Engineer: The target is the Smr domain of endonuclease MutS2 from Solidesulfovibrio magneticus: VDLRGMRADVAESELLAFVDNALLRGHGELEVIHGRGTGALRREVHRMLKDHPQVASFAIAPEDRGGDGMTMVTLK

The starting minibinder has 86 residues: MMTLEEAREELKRVYEDYKALAAELKRLGKGSPKHARLYAIFATPQRKRLFRFAREAYEEGDRERLVLLVRLLREAVERFAAAARA

In silico complex, binder last:
Amino acid sequence: VDLRGMRADVAESELLAFVDNALLRGHGELEVIHGRGTGALRREVHRMLKDHPQVASFAIAPEDRGGDGMTMVTLK
Amino acid sequence: MMTLEEAREELKRVYEDYKALAAELKRLGKGSPKHARLYAIFATPQRKRLFRFAREAYEEGDRERLVLLVRLLREAVERFAAAARA
């Protein structure tokens, strides 16, 4: 999901919808594009993921997959 | 296009529908692994946080933000209601 350009509260809402759909479909991984920018959107995305009971882990993507502009998420 | 008052009323309705669906998923989950998993995905602190955002927009009278948040919350309720029936 690409969250770039969204206000933080809308971005969190869109991210949760994306996570819902991935979990309902049984997908184990998803990719979140938040951009590099000031890091503000990245921090909000990471805060949401950190406390989500159905998220196993997340990490910044390797440089050839988007680097610190994308977070790779592993679901339970 | 929803007016501010229409969006405020919809927030109240979607919150009641959310509570009812969460309670039903929890009850059905006692005998259904499918519904137990739906409950675990649906009734998260992250969803409660989104309702807090929507209540802030409600109180501030921020029509456009409230309409966007309420739409997404309604879509989630409908999505999980459909999944519960499938």
């Amino acid at each position: 999901v690409d969250l770039r350009g969204m206000r933080a509260d809308v971005a969190e809402s869109e991210l949760l919808a994306f996570v819902d759909n991935a979990l309902l479909r049984g997908h184990g991984e998803l990719e979140v594009i938040h951009g590099r920018g000031t890091g503000a959107l990245r921090r909000e995305v990471h805060r949401m993921l950190k406390d989500h009971p159905q998220v196993a882990s997340f990490a910044i993507a390797p440089e050839d997959r988007g680097g610190d502009g994308m977070t790779m998420v592993t679901l339970k | 296009m929803m007016t501010l008052e229409e969006a405020r009323e919809e927030l109240k309705r979607v919150y009641e529908d959310y509570k009812a669906l969460a309670a039903e998923l929890k009850r059905l989950g006692k005998g259904s692994p499918k519904h137990a998993r739906l409950y675990a995905i649906f009734a998260t602190p992250q969803r409660k946080r989104l309702f807090r955002f929507a209540r802030e927009a409600y109180e501030e009278g921020d029509r456009e933000r409230l309409v966007l948040l309420v739409r997404l919350l309604r879509e989630a309720v409908e999505r999980f209601a459909a999944a519960a029936r499938a």

Where do they meet?

Analyst: On a mostly helical target face, where acidic Asp9, Glu12 and Asp20 lie among hydrophobic Leu16, Leu23 and Leu24. All structures and outcomes here are computed, not measured in an assay.

Engineer: What does the binder mutant with p.Ala40Thr and p.Arg47Leu do?

Analyst: Predicted binding is greatly reduced, with no reliable placement on the target. In the parent sequence, binder Ala40 only grazes target Gln54, while binder Arg47 rests against target Leu16 and forms a salt bridge with Asp20. Losing that charge pairing is a plausible cause, though neither mutation is isolated.

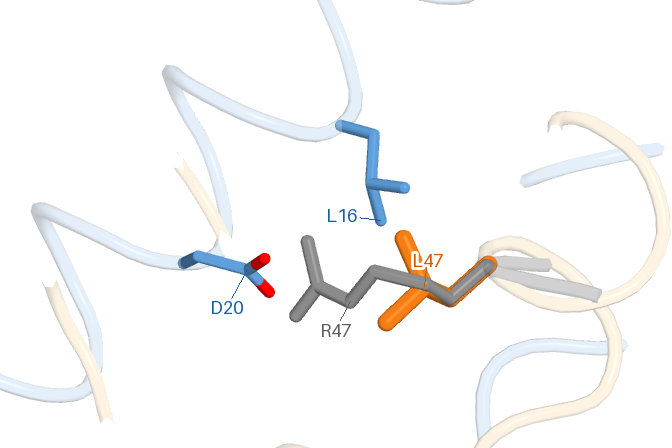
Binder p.Arg47Leu is shown with the old side chain gray, the new one orange, and target Leu16 and Asp20 blue. In every panel, a dashed line is a polar contact in that particular model; only those that persist from model to model count as bonds in the text.

Engineer: And p.Ala40Glu with p.Leu69Phe?

Analyst: The modelled interface improves, so both enter the parent sequence. On binder helix 4, Leu69 hardly reaches target Asp9 and Ser13, whereas Phe69 lies against both and Val10. Binder position 40 still only skims target Gln54. Elsewhere, binder Arg37 gains hydrogen bonds to target Gln54 and the Lys76 backbone, while binder Leu50 leaves target Glu12. The larger ring may fill space better, but either mutation could contribute.

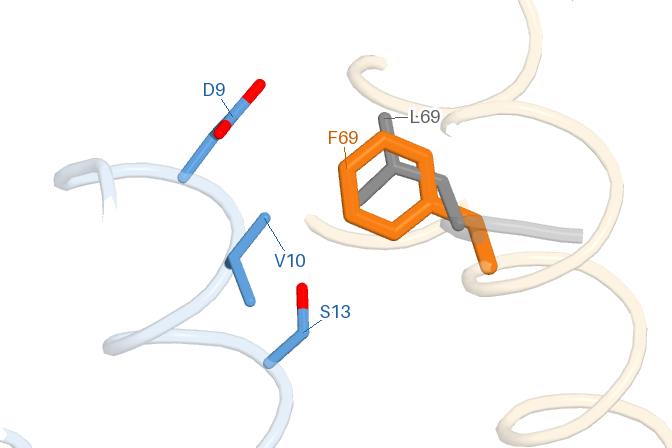
Binder p.Leu69Phe appears beside target Asp9, Val10 and Ser13.

Engineer: What about p.Arg49His, on helix 3?

Analyst: The modelled interaction gets stronger, and His49 is kept. Binder Arg49 forms a salt bridge with target Glu12 but sits near the target's positive Arg47. Shorter, mostly neutral histidine hydrogen-bonds to Glu12 instead, which may ease repulsion in this sequence.

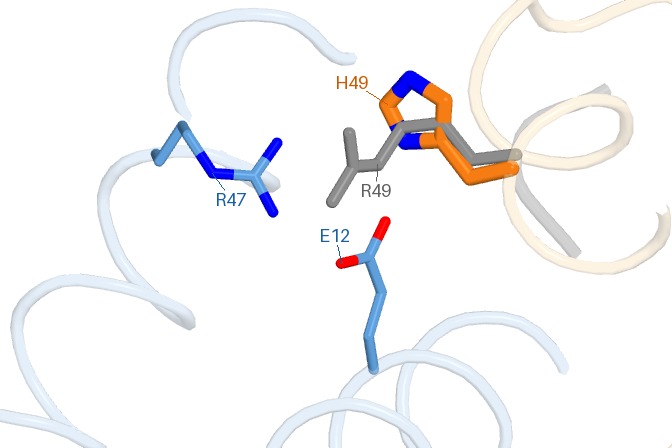
Binder p.Arg49His is drawn with target Glu12 and Arg47.

Engineer: How does p.Val14Ala with p.His49Arg fare?

Analyst: The predicted effect is strongly negative. The binder's position becomes uncertain, and with it any bond to target Glu12. Binder Val14, on helix 1, has no lasting target contact. Since Arg49 is compatible with the starting complex, trimming Val14 may disturb the binder's fold, but contacts cannot establish that.

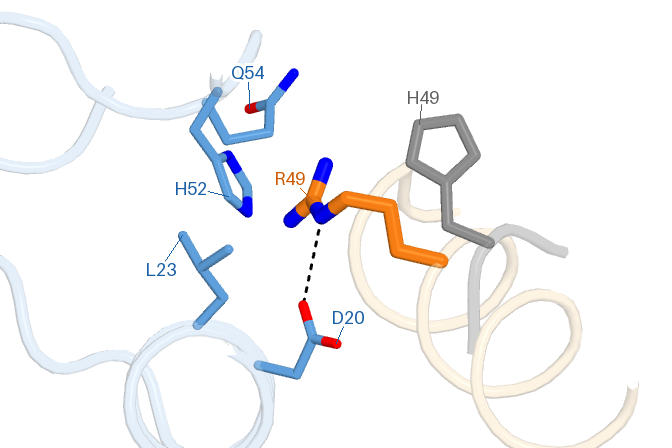
Binder p.His49Arg is shown with target Asp20, Leu23, His52 and Gln54, the old binder overlaid on the new pose.

Engineer: What happens with p.Thr44Pro and p.Ala76His?

Analyst: The modelled interface deteriorates sharply. Both original residues touch the target only lightly. Pro44, in a binder loop, now rests on target Pro53, and His76, on helix 4, hydrogen-bonds to target Asp20. Binder Glu60 also pairs with target Arg7. However, binder Arg37, Pro45 and Gln46 lose their respective contacts with target Lys76, Pro53 and Leu16. A stiffer loop or the added bulk may shift the binder.

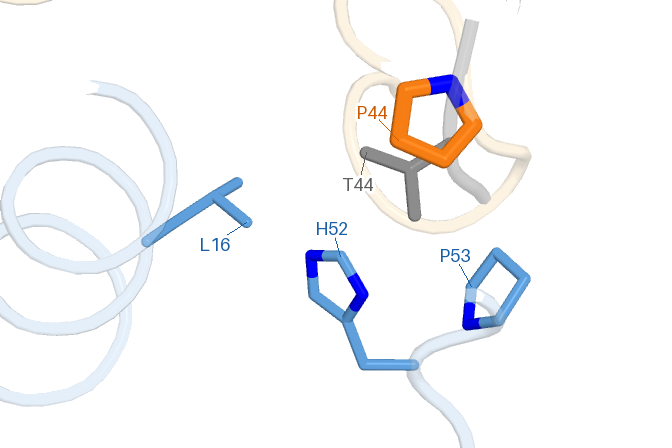
Binder p.Thr44Pro appears with target Leu16, His52 and Pro53.

Engineer: And p.Phe42Leu, on helix 2?

Analyst: Predicted binding is essentially unchanged, so the parent sequence stays. Neither side chain consistently reaches the target. Binder Gln46 gains a hydrogen bond to the backbone of target Met48, while binder Leu50 loses contact with target Leu16.

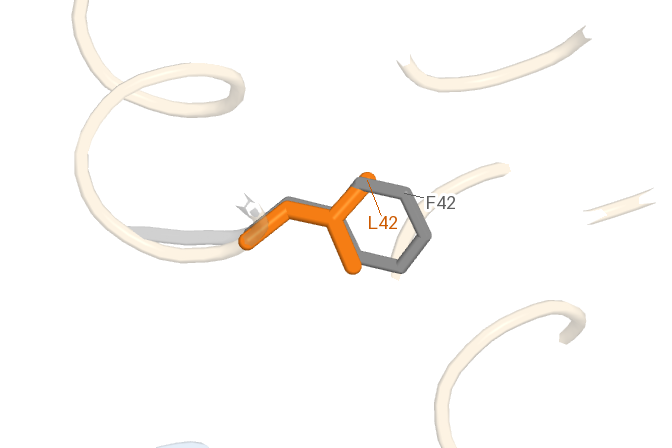
Binder p.Phe42Leu has no target residue close enough to draw.

Engineer: What comes of p.Phe69Leu with p.Phe80Met?

Analyst: The pair is computed to be highly unfavorable. Binder Leu69 merely brushes target Asp9, Val10 and Ser13, which the ring covers. Further along helix 4, Met80 keeps target Leu24 but loses Asp20. Binder His49 and Phe53 also let go of target Glu12, despite new contacts elsewhere. Broad aromatic faces seem to suit this helix, though the mutations' shares are unknown.

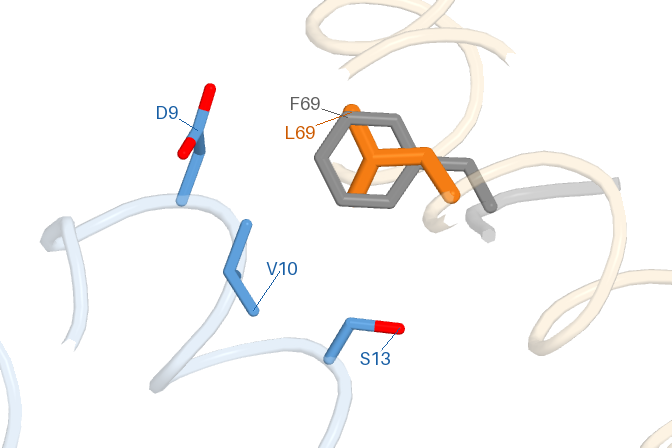
Binder p.Phe69Leu is drawn beside target Asp9, Val10 and Ser13.

Engineer: How about p.Arg79Trp?

Analyst: The predicted effect is about neutral, and Arg79 stays. This helix 4 arginine hydrogen-bonds to target Asn21 and lies against Asn21 and Leu24. Tryptophan instead covers target Ala17, Asp20 and Asn21, so new packing may offset the lost hydrogen bond.

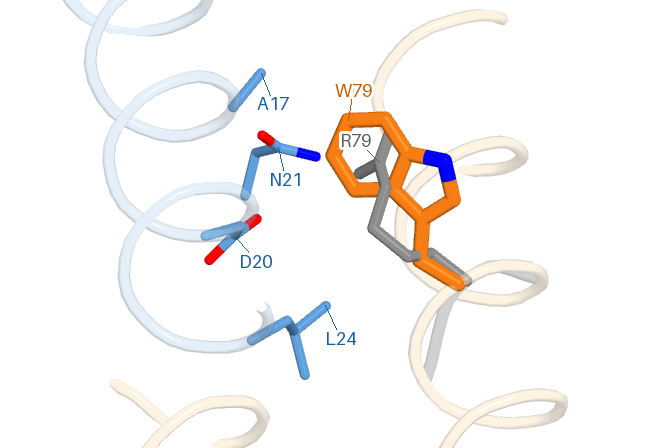
Binder p.Arg79Trp appears with target Ala17, Asp20, Asn21 and Leu24.

Engineer: And the mutant carrying p.Thr44Asn and p.Glu60Gln?

Analyst: The modelled interaction gets much weaker, leaving no dependable arrangement. In the parent sequence, binder Thr44 skims target Leu16, His52 and Pro53, and Glu60 on binder helix 3 skims target Arg7. Such faint contacts do not explain the loss; altered loop shape or lost charge attraction might.

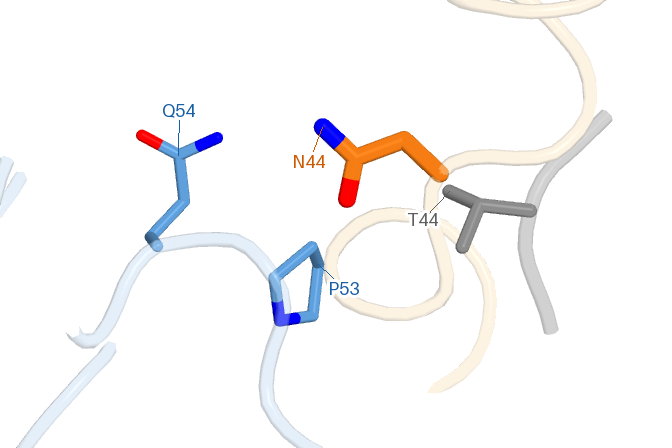
Binder p.Thr44Asn is shown with target Pro53 and Gln54, the old binder overlaid on the new pose.

Engineer: What does p.Phe42Leu do together with p.Leu50Met?

Analyst: Predicted binding is improved, and both are carried forward. On binder helix 3, Leu50 contacts target Ser13 and Leu16, while Met50 keeps only Ser13. Binder Leu42 still lacks a steady target contact, and Gln46 again gains its bond to target Met48. Since p.Phe42Leu alone is neutral, methionine probably matters, alone or in combination. Its flexibility may help the helix settle, but the contacts give no clear explanation.

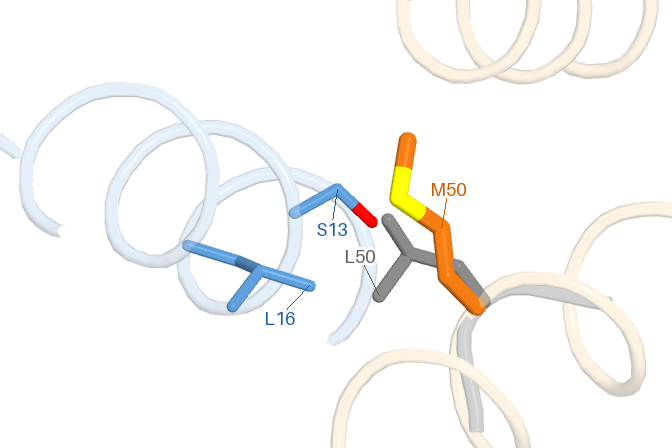
Binder p.Leu50Met is drawn with target Ser13 and Leu16.

Engineer: What about p.His49Arg with p.Val67Ala?

Analyst: The modelled interaction is about as strong, and neither is adopted. Binder Arg49 trades histidine's hydrogen bond for a salt bridge with target Glu12, again near target Arg47. Position 67, on binder helix 4, has no persistent target contact either way. Histidine's earlier advantage may therefore depend on context, or be masked by p.Val67Ala.

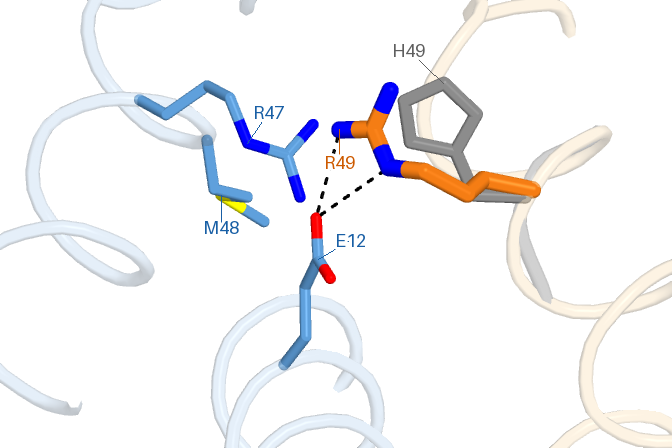
Binder p.His49Arg appears with target Glu12, Arg47 and Met48.

Engineer: How does p.Phe53Asn fare?

Analyst: Predicted binding is drastically reduced, and no trustworthy complex emerges. Phe53, on binder helix 3, lies across target Asp9 and Glu12. Its ring probably covers the carbon portions of those acidic residues, which small, polar asparagine would do poorly.

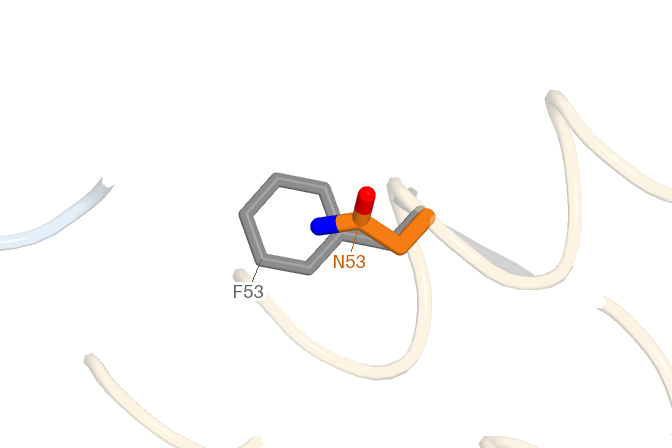
Binder p.Phe53Asn is shown with the old binder overlaid on the new pose and no target residue near enough to draw.

Engineer: And p.Ile41Tyr with p.Arg65Glu?

Analyst: The predicted effect is negative. On binder helix 2, Tyr41 keeps isoleucine's contact with target Leu23 and adds Gln54, but binder Arg37 loses its hydrogen bonds to the target. On helix 4, Arg65 pairs with target Asp9 beside like-charged Arg7; Glu65 pairs with Arg7 beside like-charged Asp9. The reversal thus swaps one repulsion for another, and either mutation could be responsible.

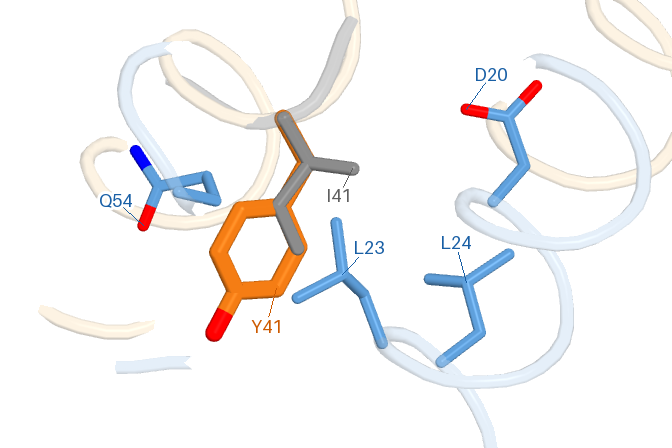
Binder p.Ile41Tyr is drawn with target Asp20, Leu23, Leu24 and Gln54.

Engineer: What does p.Ala76His do alone?

Analyst: It is computed to be very unfavorable, with the binder's placement unresolved. Binder Ala76 just reaches target Asp20, so there may be too little room for histidine without displacing the binder. This mutation could also account for the earlier loss alongside p.Thr44Pro, despite its hydrogen bond there.

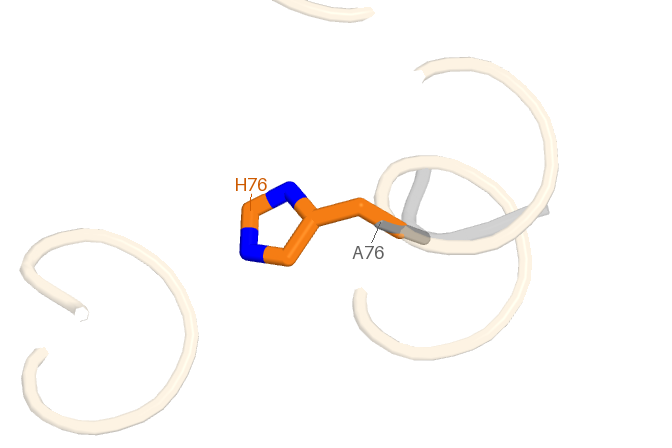
Binder p.Ala76His is shown with the old binder overlaid on the new pose and no target residue within drawing range.

Engineer: Which design is best overall?

Analyst: The one carrying p.Ala40Glu, p.Phe42Leu, p.Arg49His, p.Leu50Met and p.Leu69Phe. Its predicted binding is greatly improved over the start, and its interface is modelled with confidence. Its sequence is: MMTLEEAREELKRVYEDYKALAAELKRLGKGSPKHARLYEILATPQRKHMFRFAREAYEEGDRERLVLFVRLLREAVERFAAAARA

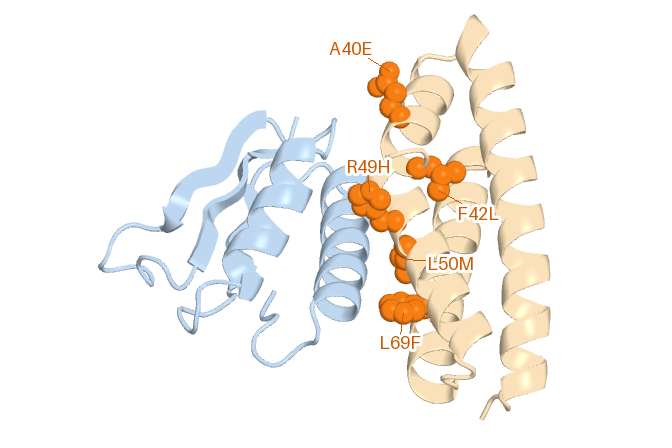
The whole final complex has the target pale blue, the binder pale orange, and side chains differing from the start as orange spheres.

Engineer: What does this target want from a binder?

Analyst: The predictions favor aromatic side chains over target Asp9, Val10, Glu12 and Ser13: binder Phe53 most clearly, and probably Phe69. Nearby, they favor flexible Met50 and a hydrogen-bonding partner for target Glu12 at binder position 49.

Paired mutations suggest, less firmly, keeping binder Arg47 positive opposite target Asp20, Phe80 aromatic against target Leu24, Ile41 on target Leu23, Arg65 beside target Asp9, and Thr44 in the loop. Binder Arg37 and Gln46 supply hydrogen bonds but are never varied, while position 79 accepts arginine or tryptophan.

The predictions argue against a small polar residue like asparagine at binder position 53, histidine's bulk at 76, and gaining a local contact at the expense of established ones.